# Tail terminator and a CDR2-led nanobody: a review of the interface

The target is the tail terminator, a protein that caps the tail of a tailed phage; the chain used here may be only one domain of it. The binder is a nanobody of 114 residues. Every structure and every judgement of binding below is computed, and nobody has measured any of it, so whether any of these designs really binds is unknown.

Target sequence: MIYQAQYEITDQDLPVSTLKPEAIQRFTEDVLQLGMVINGPVEDPTLIDFDGIPWLQIRAEVRDAGQLLGSVGARA

Starting binder sequence: QVQLVESGGGLVQAGGSLRLSCAASGSISSINSMGWYRQAPGKQRELVAAIFSYGGLLYADSVKGRFTLSRDNAKNTVYLQMNSLKPEDTAVYYCNVLSYGGYWGQGTQVTVSS

A model of the two together, with the target as the first chain:
């Protein structure tokens, strides 16, 4: 299952290379809160504009943690 | 006592629109994070979209661009606007508050005819 997440950039003074790892960590925590885990590589975050506000978009394959505990545990 | 009440489902033609509502009641003082899930007959329940307390949004790839989450904090309600509906969107839709162990309500039926 592929999911897309969007995170507003609130500190525009920071370079994108600093913001991308932070957004990936947030995405990882958010999918865990939903009872899911990332399944494979995360696509490089992209900068997008929603109504004049900059966001980072993250796209990755995600699986239910209950279905994946054996295989996902090898990655975590 | 925590209760979530889904409403807004119905029968609609393909290409049509519906807006689902999720109202929280009981001891939850606010909706911090919430997910919309759906379950079609014979399928597992799947996450469709989620909104997080800090404003982050998450969508299944299959509904991105067609479904939009919004929140009304004054009413403690989260909405799912569903546009360009397809027959494969037919399911019972449930909301769930992400910070709890998850009790599922009755859901609201969405039926999209071709």
């Amino acid at each position: 299952m592929i999911y897309q997440a969007q995170y507003e950039i609130t500190d525009q003074d920071l370079p994108v290379s600093t913001l991308k790892p932070e957004a990936i960590q947030r995405f990882t925590e958010d999918v865990l809160q939903l009872g899911m885990v990332i399944n494979g590589p995360v696509e490089d975050p992209t900068l997008i504009d929603f109504d004049g506000i900059p966001w980072l978009q993250i796209r990755a394959e995600v699986r239910d943690a209950g279905q994946l505990l054996g295989s996902v545990g090898a990655r975590a | 006592q925590v209760q979530l009440v889904e409403s807004g489902g119905g029968l609609v033609q393909a290409g049509g629109s519906l807006r689902l509502s999720c109202a929280a009641s009981g001891s939850i003082s606010s909706i911090n994070s919430m997910g919309w899930y759906r379950q079609a007959p014979g399928k597992q329940r799947e996450l469709v979209a989620a909104i997080f307390s800090y404003g982050g949004l998450l969508y299944a790839d299959s509904v991105k661009g067609r479904f939009t989450l919004s929140r009304d904090n004054a009413k403690n309600t989260v909405y799912l606007q569903m546009n360009s509906l397809k027959p494969e969107d037919t399911a019972v839709y449930y909301c769930n508050v992400l910070s709890y162990g998850g009790y599922w309500g009755q859901g609201t039926q969405v039926t999209v005819s071709s």

Residues are numbered sequentially along each chain shown, not by an antibody scheme.

## The site and the starting contacts

The site on the target combines a strand, Met1 to Tyr7, with a helix that offers Arg26, Phe27, Asp30, Val31, Gln33 and Leu34. Met36 and Arg59 add to its border.

The starting nanobody meets it mainly through CDR2 and the framework just after it. Binder residues Leu57, Tyr59 and Asp61 form backbone-to-backbone hydrogen bonds with target Gln6, Gln4 and Ile2. Binder Leu58 packs on target Tyr3, Ala5 and Leu34. Binder Ala50 and Phe52 reach the helix, Tyr54 packs on Tyr7, Arg26 and Asp30 and hydrogen-bonds to Asp30, and Asp61 also forms a salt bridge with Arg59. From CDR3, Leu98 packs on Gln33 and Leu34.

## The strand-pairing stretch, residues 57 to 59

The first mutant carries Y59L. This substitution is predicted to destabilize the complex with the target, and by a large margin. In the starting design, binder Tyr59 holds target Gln4 through its backbone, and its side chain has no listed contact. The model cannot place Leu59 with confidence, so the fate of that bond is unclear. The known contacts do not explain why losing the tyrosine side chain should cost so much. The starting design remains the running best.

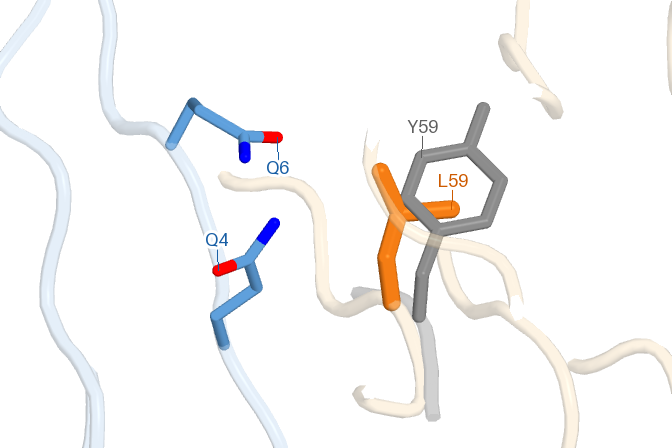
Close-up of Y59L, with the old side chain gray, the new one orange and target residues Gln4 and Gln6 blue. These views use one predicted model apiece and draw its polar contacts as dashes; only those that persist from model to model count as bonds in the text.

The next mutant pairs L57T with L58S. The computed verdict is strongly reduced binding. Binder Leu57 supplies a backbone hydrogen bond to target Gln6, while Leu58 buries a greasy side chain against Tyr3, Ala5 and Leu34. Neither new residue is placed reliably. Serine is small and polar, so it probably cannot replace leucine's packing, but the pair does not show which substitution does the damage. The starting design stays in front.

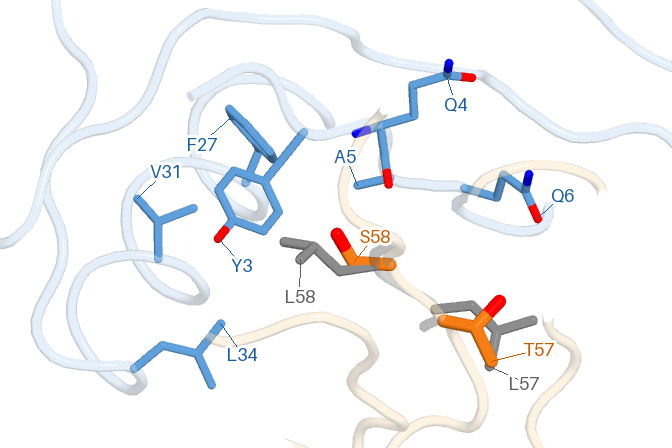
L57T and L58S laid onto the earlier design's pose, with target residues Tyr3, Gln4, Ala5, Gln6, Phe27, Val31 and Leu34.

Now L57T is tried alone, and predicted binding to the target gets far worse. The substitution is therefore harmful by itself in this background, whatever L58S adds. The contact at stake is the backbone bond to target Gln6, and the model gives no dependable position for Thr57. Since that bond does not come from the side chain, the contacts leave the size of the loss unexplained. Nothing is carried forward.

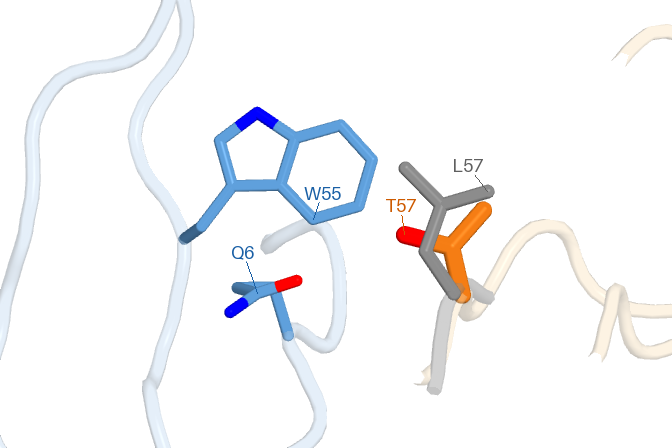
Close-up of L57T, with target residues Gln6 and Trp55.

Position 58 returns in a mutant with L58A and S99N. Once both are in place, binding is expected to decrease sharply relative to the running best. Binder Leu58 has the packing on Tyr3, Ala5 and Leu34 to lose; Ser99, in CDR3, has no steady contact with the target. Alanine is much smaller than leucine, which may leave that greasy surface poorly covered. Still, the two changes came together and neither is confidently modelled, so the blame stays shared. The starting design is kept.

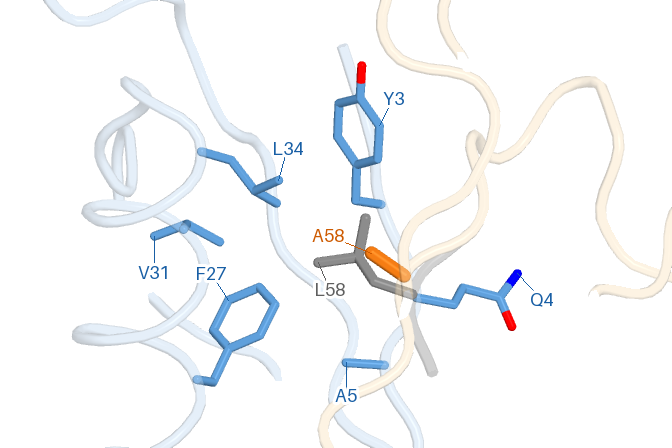
L58A laid onto the earlier design's pose, with target residues Tyr3, Gln4, Ala5, Phe27, Val31 and Leu34.

## The start of CDR2, residue 50

A50P is a single substitution at the beginning of CDR2. It is predicted to destabilize the complex severely. Binder Ala50 packs on Leu34 of the target helix, and no trustworthy pose shows what Pro50 does instead. Proline is rigid and has no backbone N–H, so it may disturb the local chain, not just the contact with Leu34. The running best is still the starting design.

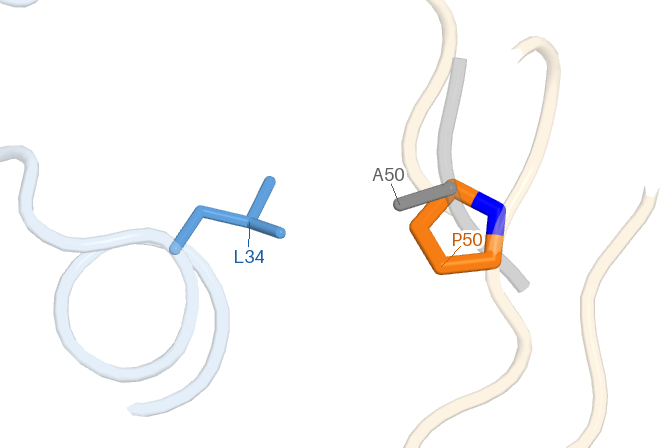
Close-up of A50P, with target residue Leu34.

## Strand pairing again, residues 56 to 59

The next mutant combines L57N with L58I. The modelled verdict is improved binding. Asn57 keeps the backbone bond to target Gln6. Ile58 still packs on Tyr3 and Ala5, but exchanges Leu34 for Phe27, and binder Glu46 now packs on target Met1. Isoleucine keeps the greasy character that this spot seems to use, which may help, though the pair does not separate its effect from that of Asn57. Both substitutions carry forward, and this mutant is the new running best.

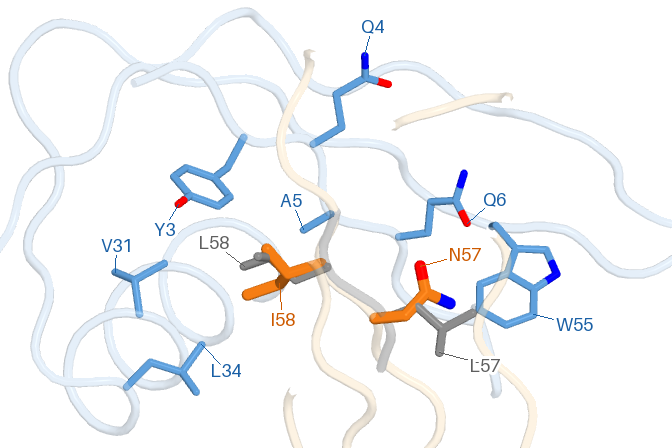
Close-up of L57N and L58I, with target residues Tyr3, Gln4, Ala5, Gln6, Val31, Leu34 and Trp55.

On that background comes I58Y with Y59H. Now binding to the target is predicted to get far worse. What is at risk is Ile58's packing on Tyr3, Ala5 and Phe27, along with the backbone bond from Tyr59 to Gln4. Tyrosine is bulkier than isoleucine and carries a polar hydroxyl, so it may fit poorly in the same space. With neither new side chain placed confidently, the loss cannot be assigned to one of them. The Asn57/Ile58 design is retained.

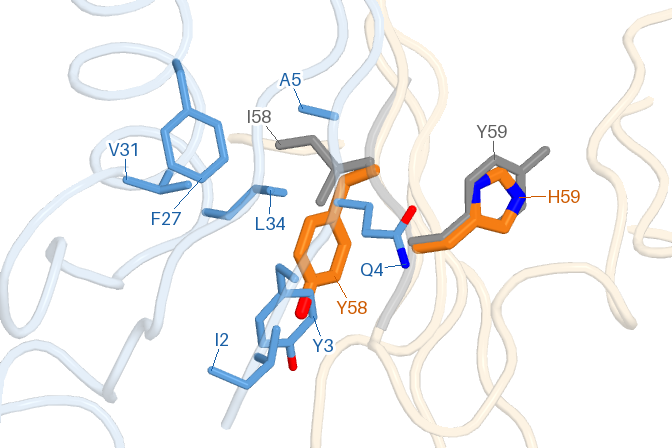
I58Y and Y59H laid onto the earlier design's pose, with target residues Ile2, Tyr3, Gln4, Ala5, Phe27, Val31 and Leu34.

Y59V changes residue 59 alone. Binding is expected to decrease relative to the running best, though less drastically than in the previous mutant. Val59 retains the backbone bond to target Gln4 and even packs on that residue. Elsewhere, binder Leu47 loses its packing on Met36. That loss may contribute, but the contacts give no full account of why tyrosine is preferred here. The running best does not change.

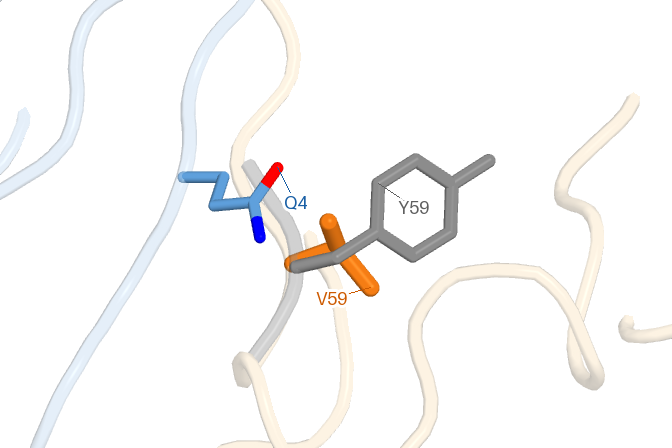
Close-up of Y59V, with target residue Gln4.

N57W puts a large aromatic ring at residue 57. It is predicted to destabilize the complex with the target. The backbone bond to Gln6 survives, and Trp57 gains packing on the target's own Trp55. By contact count this looks like an addition, so the contacts do not explain the decline; the cost of fitting such a bulky side chain is one possibility. Asn57 stays.

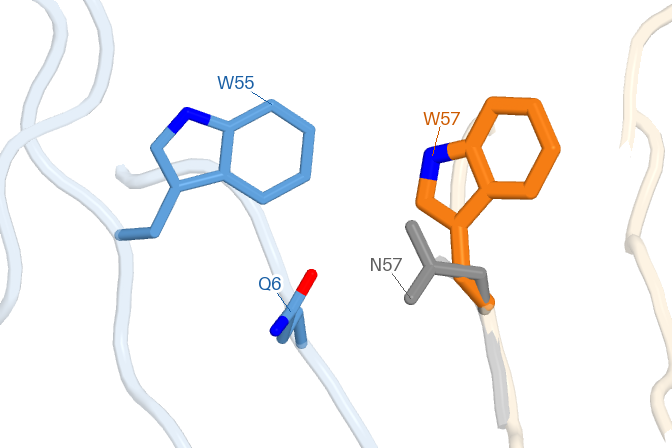
Close-up of N57W, with target residues Gln6 and Trp55.

The following mutant joins G56I to Y59N. Its computed verdict is reduced binding. Gly56 only grazes target Gln6 and Tyr7, whereas Ile56 packs on Tyr7. Asn59 keeps the backbone bond to Gln4. Around them, Phe52 gains Gln33, and Ile58 gives up Ala5 and Phe27 for Asp30 and Val31, while Asn57 loses its backbone bond to Gln6. That lost bond may outweigh the new packing, but the effects of the two substitutions cannot be separated. Neither is kept.

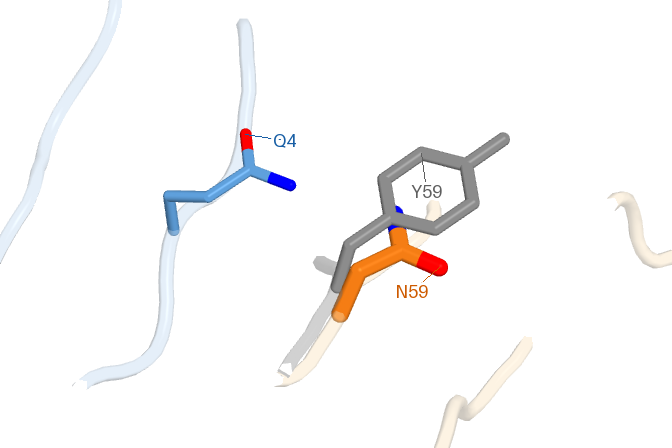
Close-up of Y59N, with target residue Gln4.

Next come G56T and N57Q together. Here binding to the target is predicted to get better. Thr56 packs on Tyr7, where glycine had no side chain to offer. Gln57 loses the backbone bond to Gln6 and makes only light contact with Gln4, Ala5 and Gln6. Phe52 gains packing on Gln33, Tyr54 gains a hydrogen bond to Gln33, and Ile58 again moves from Ala5 and Phe27 to Asp30. The added helix contacts may compensate for the missing backbone bond. Which substitution matters more is unresolved; both carry forward as the new running best.

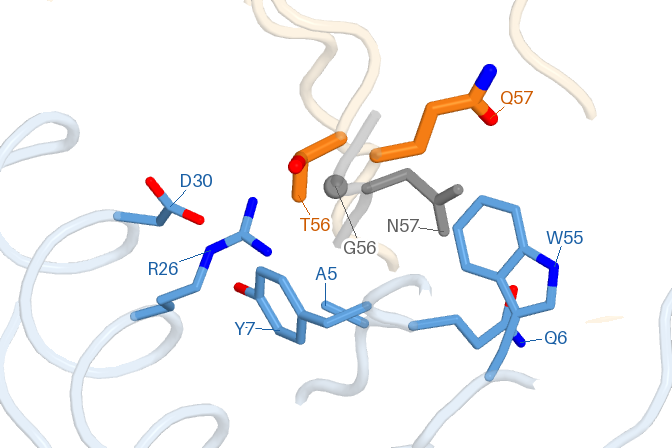
Close-up of G56T and N57Q, with target residues Ala5, Gln6, Tyr7, Arg26, Asp30 and Trp55.

## The helix-facing side of CDR2, residues 50 to 58

F52Q replaces an aromatic ring with a polar amide. Binding is expected to fall steeply relative to the running best. Binder Phe52 packs on Asp30, Gln33 and Leu34 of the target helix, and Gln52 has no reliable pose there. Glutamine lacks the broad greasy ring, which probably leaves Leu34 without a good partner. Phe52 is retained.

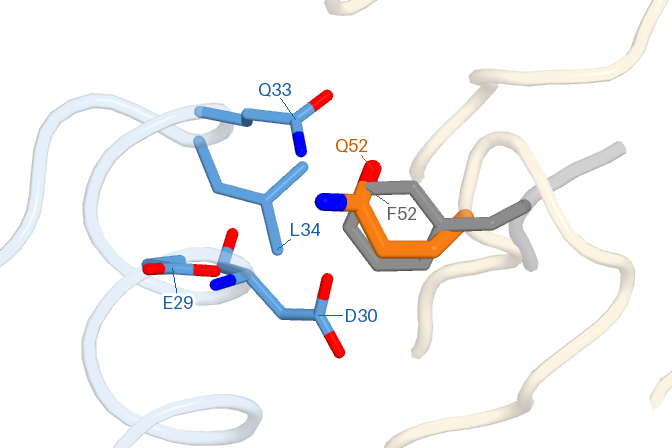
F52Q laid onto the earlier design's pose, with target residues Glu29, Asp30, Gln33 and Leu34.

A50Y and I58Y introduce two tyrosines at once. The pair is predicted to destabilize the complex heavily. The old contacts at stake are Ala50 on Leu34, and Ile58 on Tyr3 and Asp30. Two larger side chains may crowd this part of the site, but with no confident placement for either, that remains an inference about the pair. The running best stands.

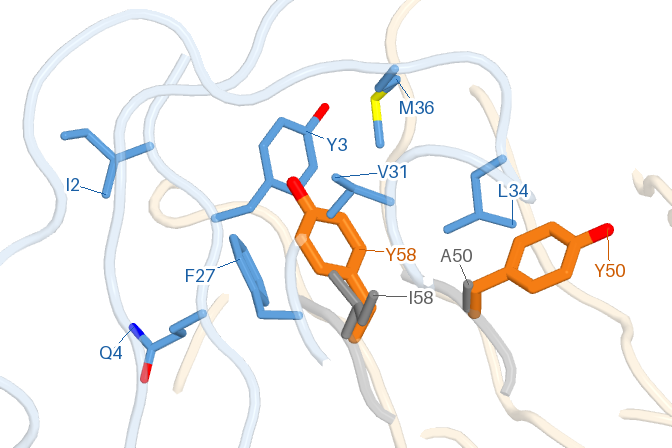
A50Y and I58Y laid onto the earlier design's pose, with target residues Ile2, Tyr3, Gln4, Phe27, Val31, Leu34 and Met36.

The next mutant has I58K in CDR2 and Y100G in CDR3. The modelled verdict is greatly reduced binding. Ile58 packs on target Tyr3 and Asp30, while Tyr100 only skims Gly73 and Ala74. Lysine could in principle attract Asp30, but its charge probably suits the greasy neighbors badly. The model settles on no clear pose, and the effect of Y100G is not isolated. Both original residues remain.

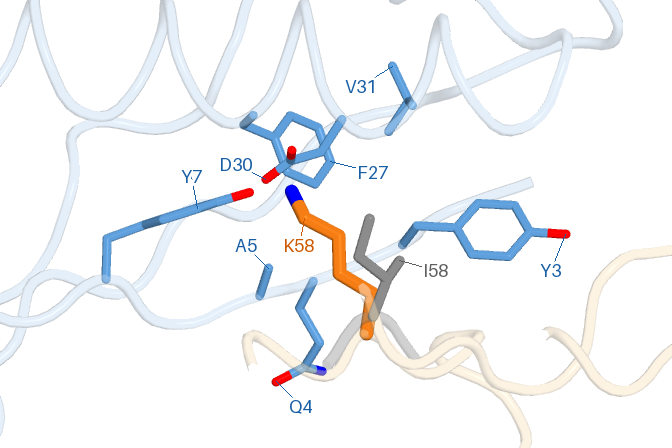
I58K laid onto the earlier design's pose, with target residues Tyr3, Gln4, Ala5, Tyr7, Phe27, Asp30 and Val31.

Y54R is tested with T56S. Predicted binding to the target stays about where it was. Tyr54's packing on Asp30 and its hydrogen bonds to Asp30 and Gln33 disappear, and Arg54 sits close to target Arg26, a like charge. Against that, Ser56 keeps the packing on Tyr7 and adds a hydrogen bond to Asp30, and Ile58 regains Phe27. These gains may offset the losses. With no advantage shown, Tyr54 and Thr56 stay in the running best.

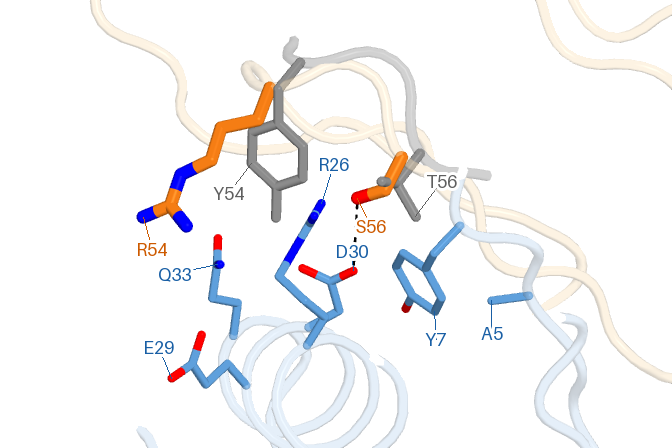
Close-up of Y54R and T56S, with target residues Ala5, Tyr7, Arg26, Glu29, Asp30 and Gln33.

F52D returns to the aromatic residue facing the helix. Relative to the running best, binding is expected to decrease by a large margin. The packing on Asp30, Gln33 and Leu34 is again at stake, and Asp52 is not placed with confidence. A negative charge near target Asp30 is likely unfavorable, and aspartate also lacks phenylalanine's greasy surface. Phe52 is kept once more.

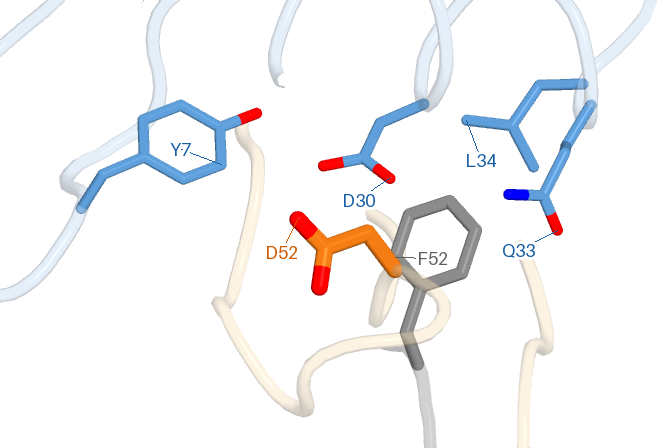
F52D laid onto the earlier design's pose, with target residues Tyr7, Asp30, Gln33 and Leu34.

A50V is a single, modest change in size. It is predicted to stabilize the complex with the target. Val50 still packs on Leu34, as alanine did, while binder Asn32 gains a hydrogen bond to Gln33 and Ile58 gains packing on Phe27. Valine's larger greasy side chain may fill the space beside Leu34 better. A50V joins the earlier substitutions and sets the running best.

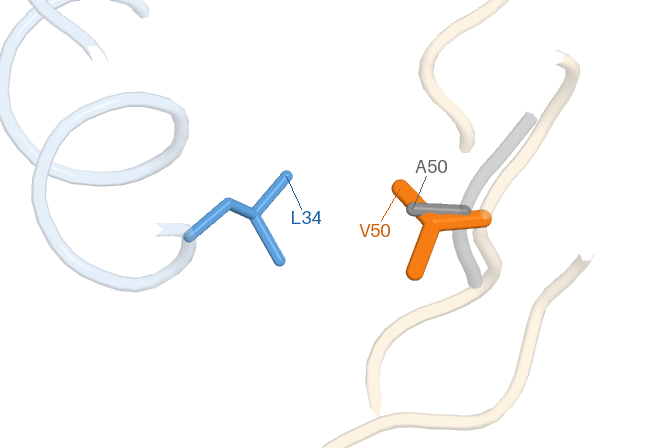
Close-up of A50V, with target residue Leu34.

## The finished interface

The A50V mutant is the overall best. It differs from the starting nanobody by A50V, G56T, L57Q and L58I, and is predicted to bind far better than the start.

Final binder sequence: QVQLVESGGGLVQAGGSLRLSCAASGSISSINSMGWYRQAPGKQRELVAVIFSYGTQIYADSVKGRFTLSRDNAKNTVYLQMNSLKPEDTAVYYCNVLSYGGYWGQGTQVTVSS

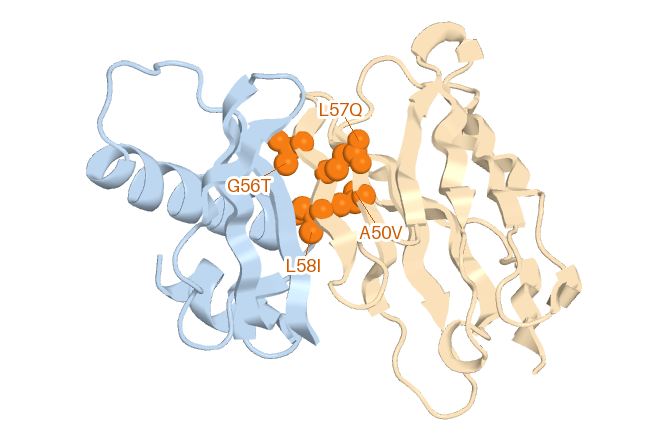
The whole final complex, with the target pale blue, the binder pale orange and the side chains that differ from the start shown as orange spheres.

## What this target wants from a binder

The predictions favor a CDR2 that pairs with the target's first strand while pressing greasy side chains toward its helix. At 52, they favor keeping phenylalanine against Asp30, Gln33 and Leu34: both polar replacements, one of them charged, look strongly harmful on their own. At 50, a modest greasy residue suits Leu34; valine is favored over alanine, proline is best avoided, and tyrosine looks poor, though it was tried only alongside another change.

At 58, isoleucine is the best-supported choice, packing on Tyr3, Phe27 and Asp30. Small, charged or bulky aromatic replacements all appear in weaker mutants, but always with a second substitution, so this lesson is provisional. At 59, tyrosine is favored. Leucine and valine each look worse alone, even though valine keeps the backbone bond to Gln4, and the reason is open.

Position 57 resists a simple rule. Asparagine and glutamine appear in improved pairs, yet threonine, also polar, is strongly disfavored alone, and tryptophan is disfavored too. The backbone bond to Gln6 is neither sufficient nor strictly required. At 56, threonine packs on Tyr7 in an improved pair and serine seems tolerated, while isoleucine appears only in a weaker pair. Tyr54 offers Asp30 and Gln33 useful contacts, but its individual worth is unproven.

The framework contacts deserve protection because they persist in the final model, although none was tested: Leu47 and Ala60 at Tyr3, Lys64 at Gln4, and above all Asp61, whose negative charge meets Arg59 while its backbone holds Ile2.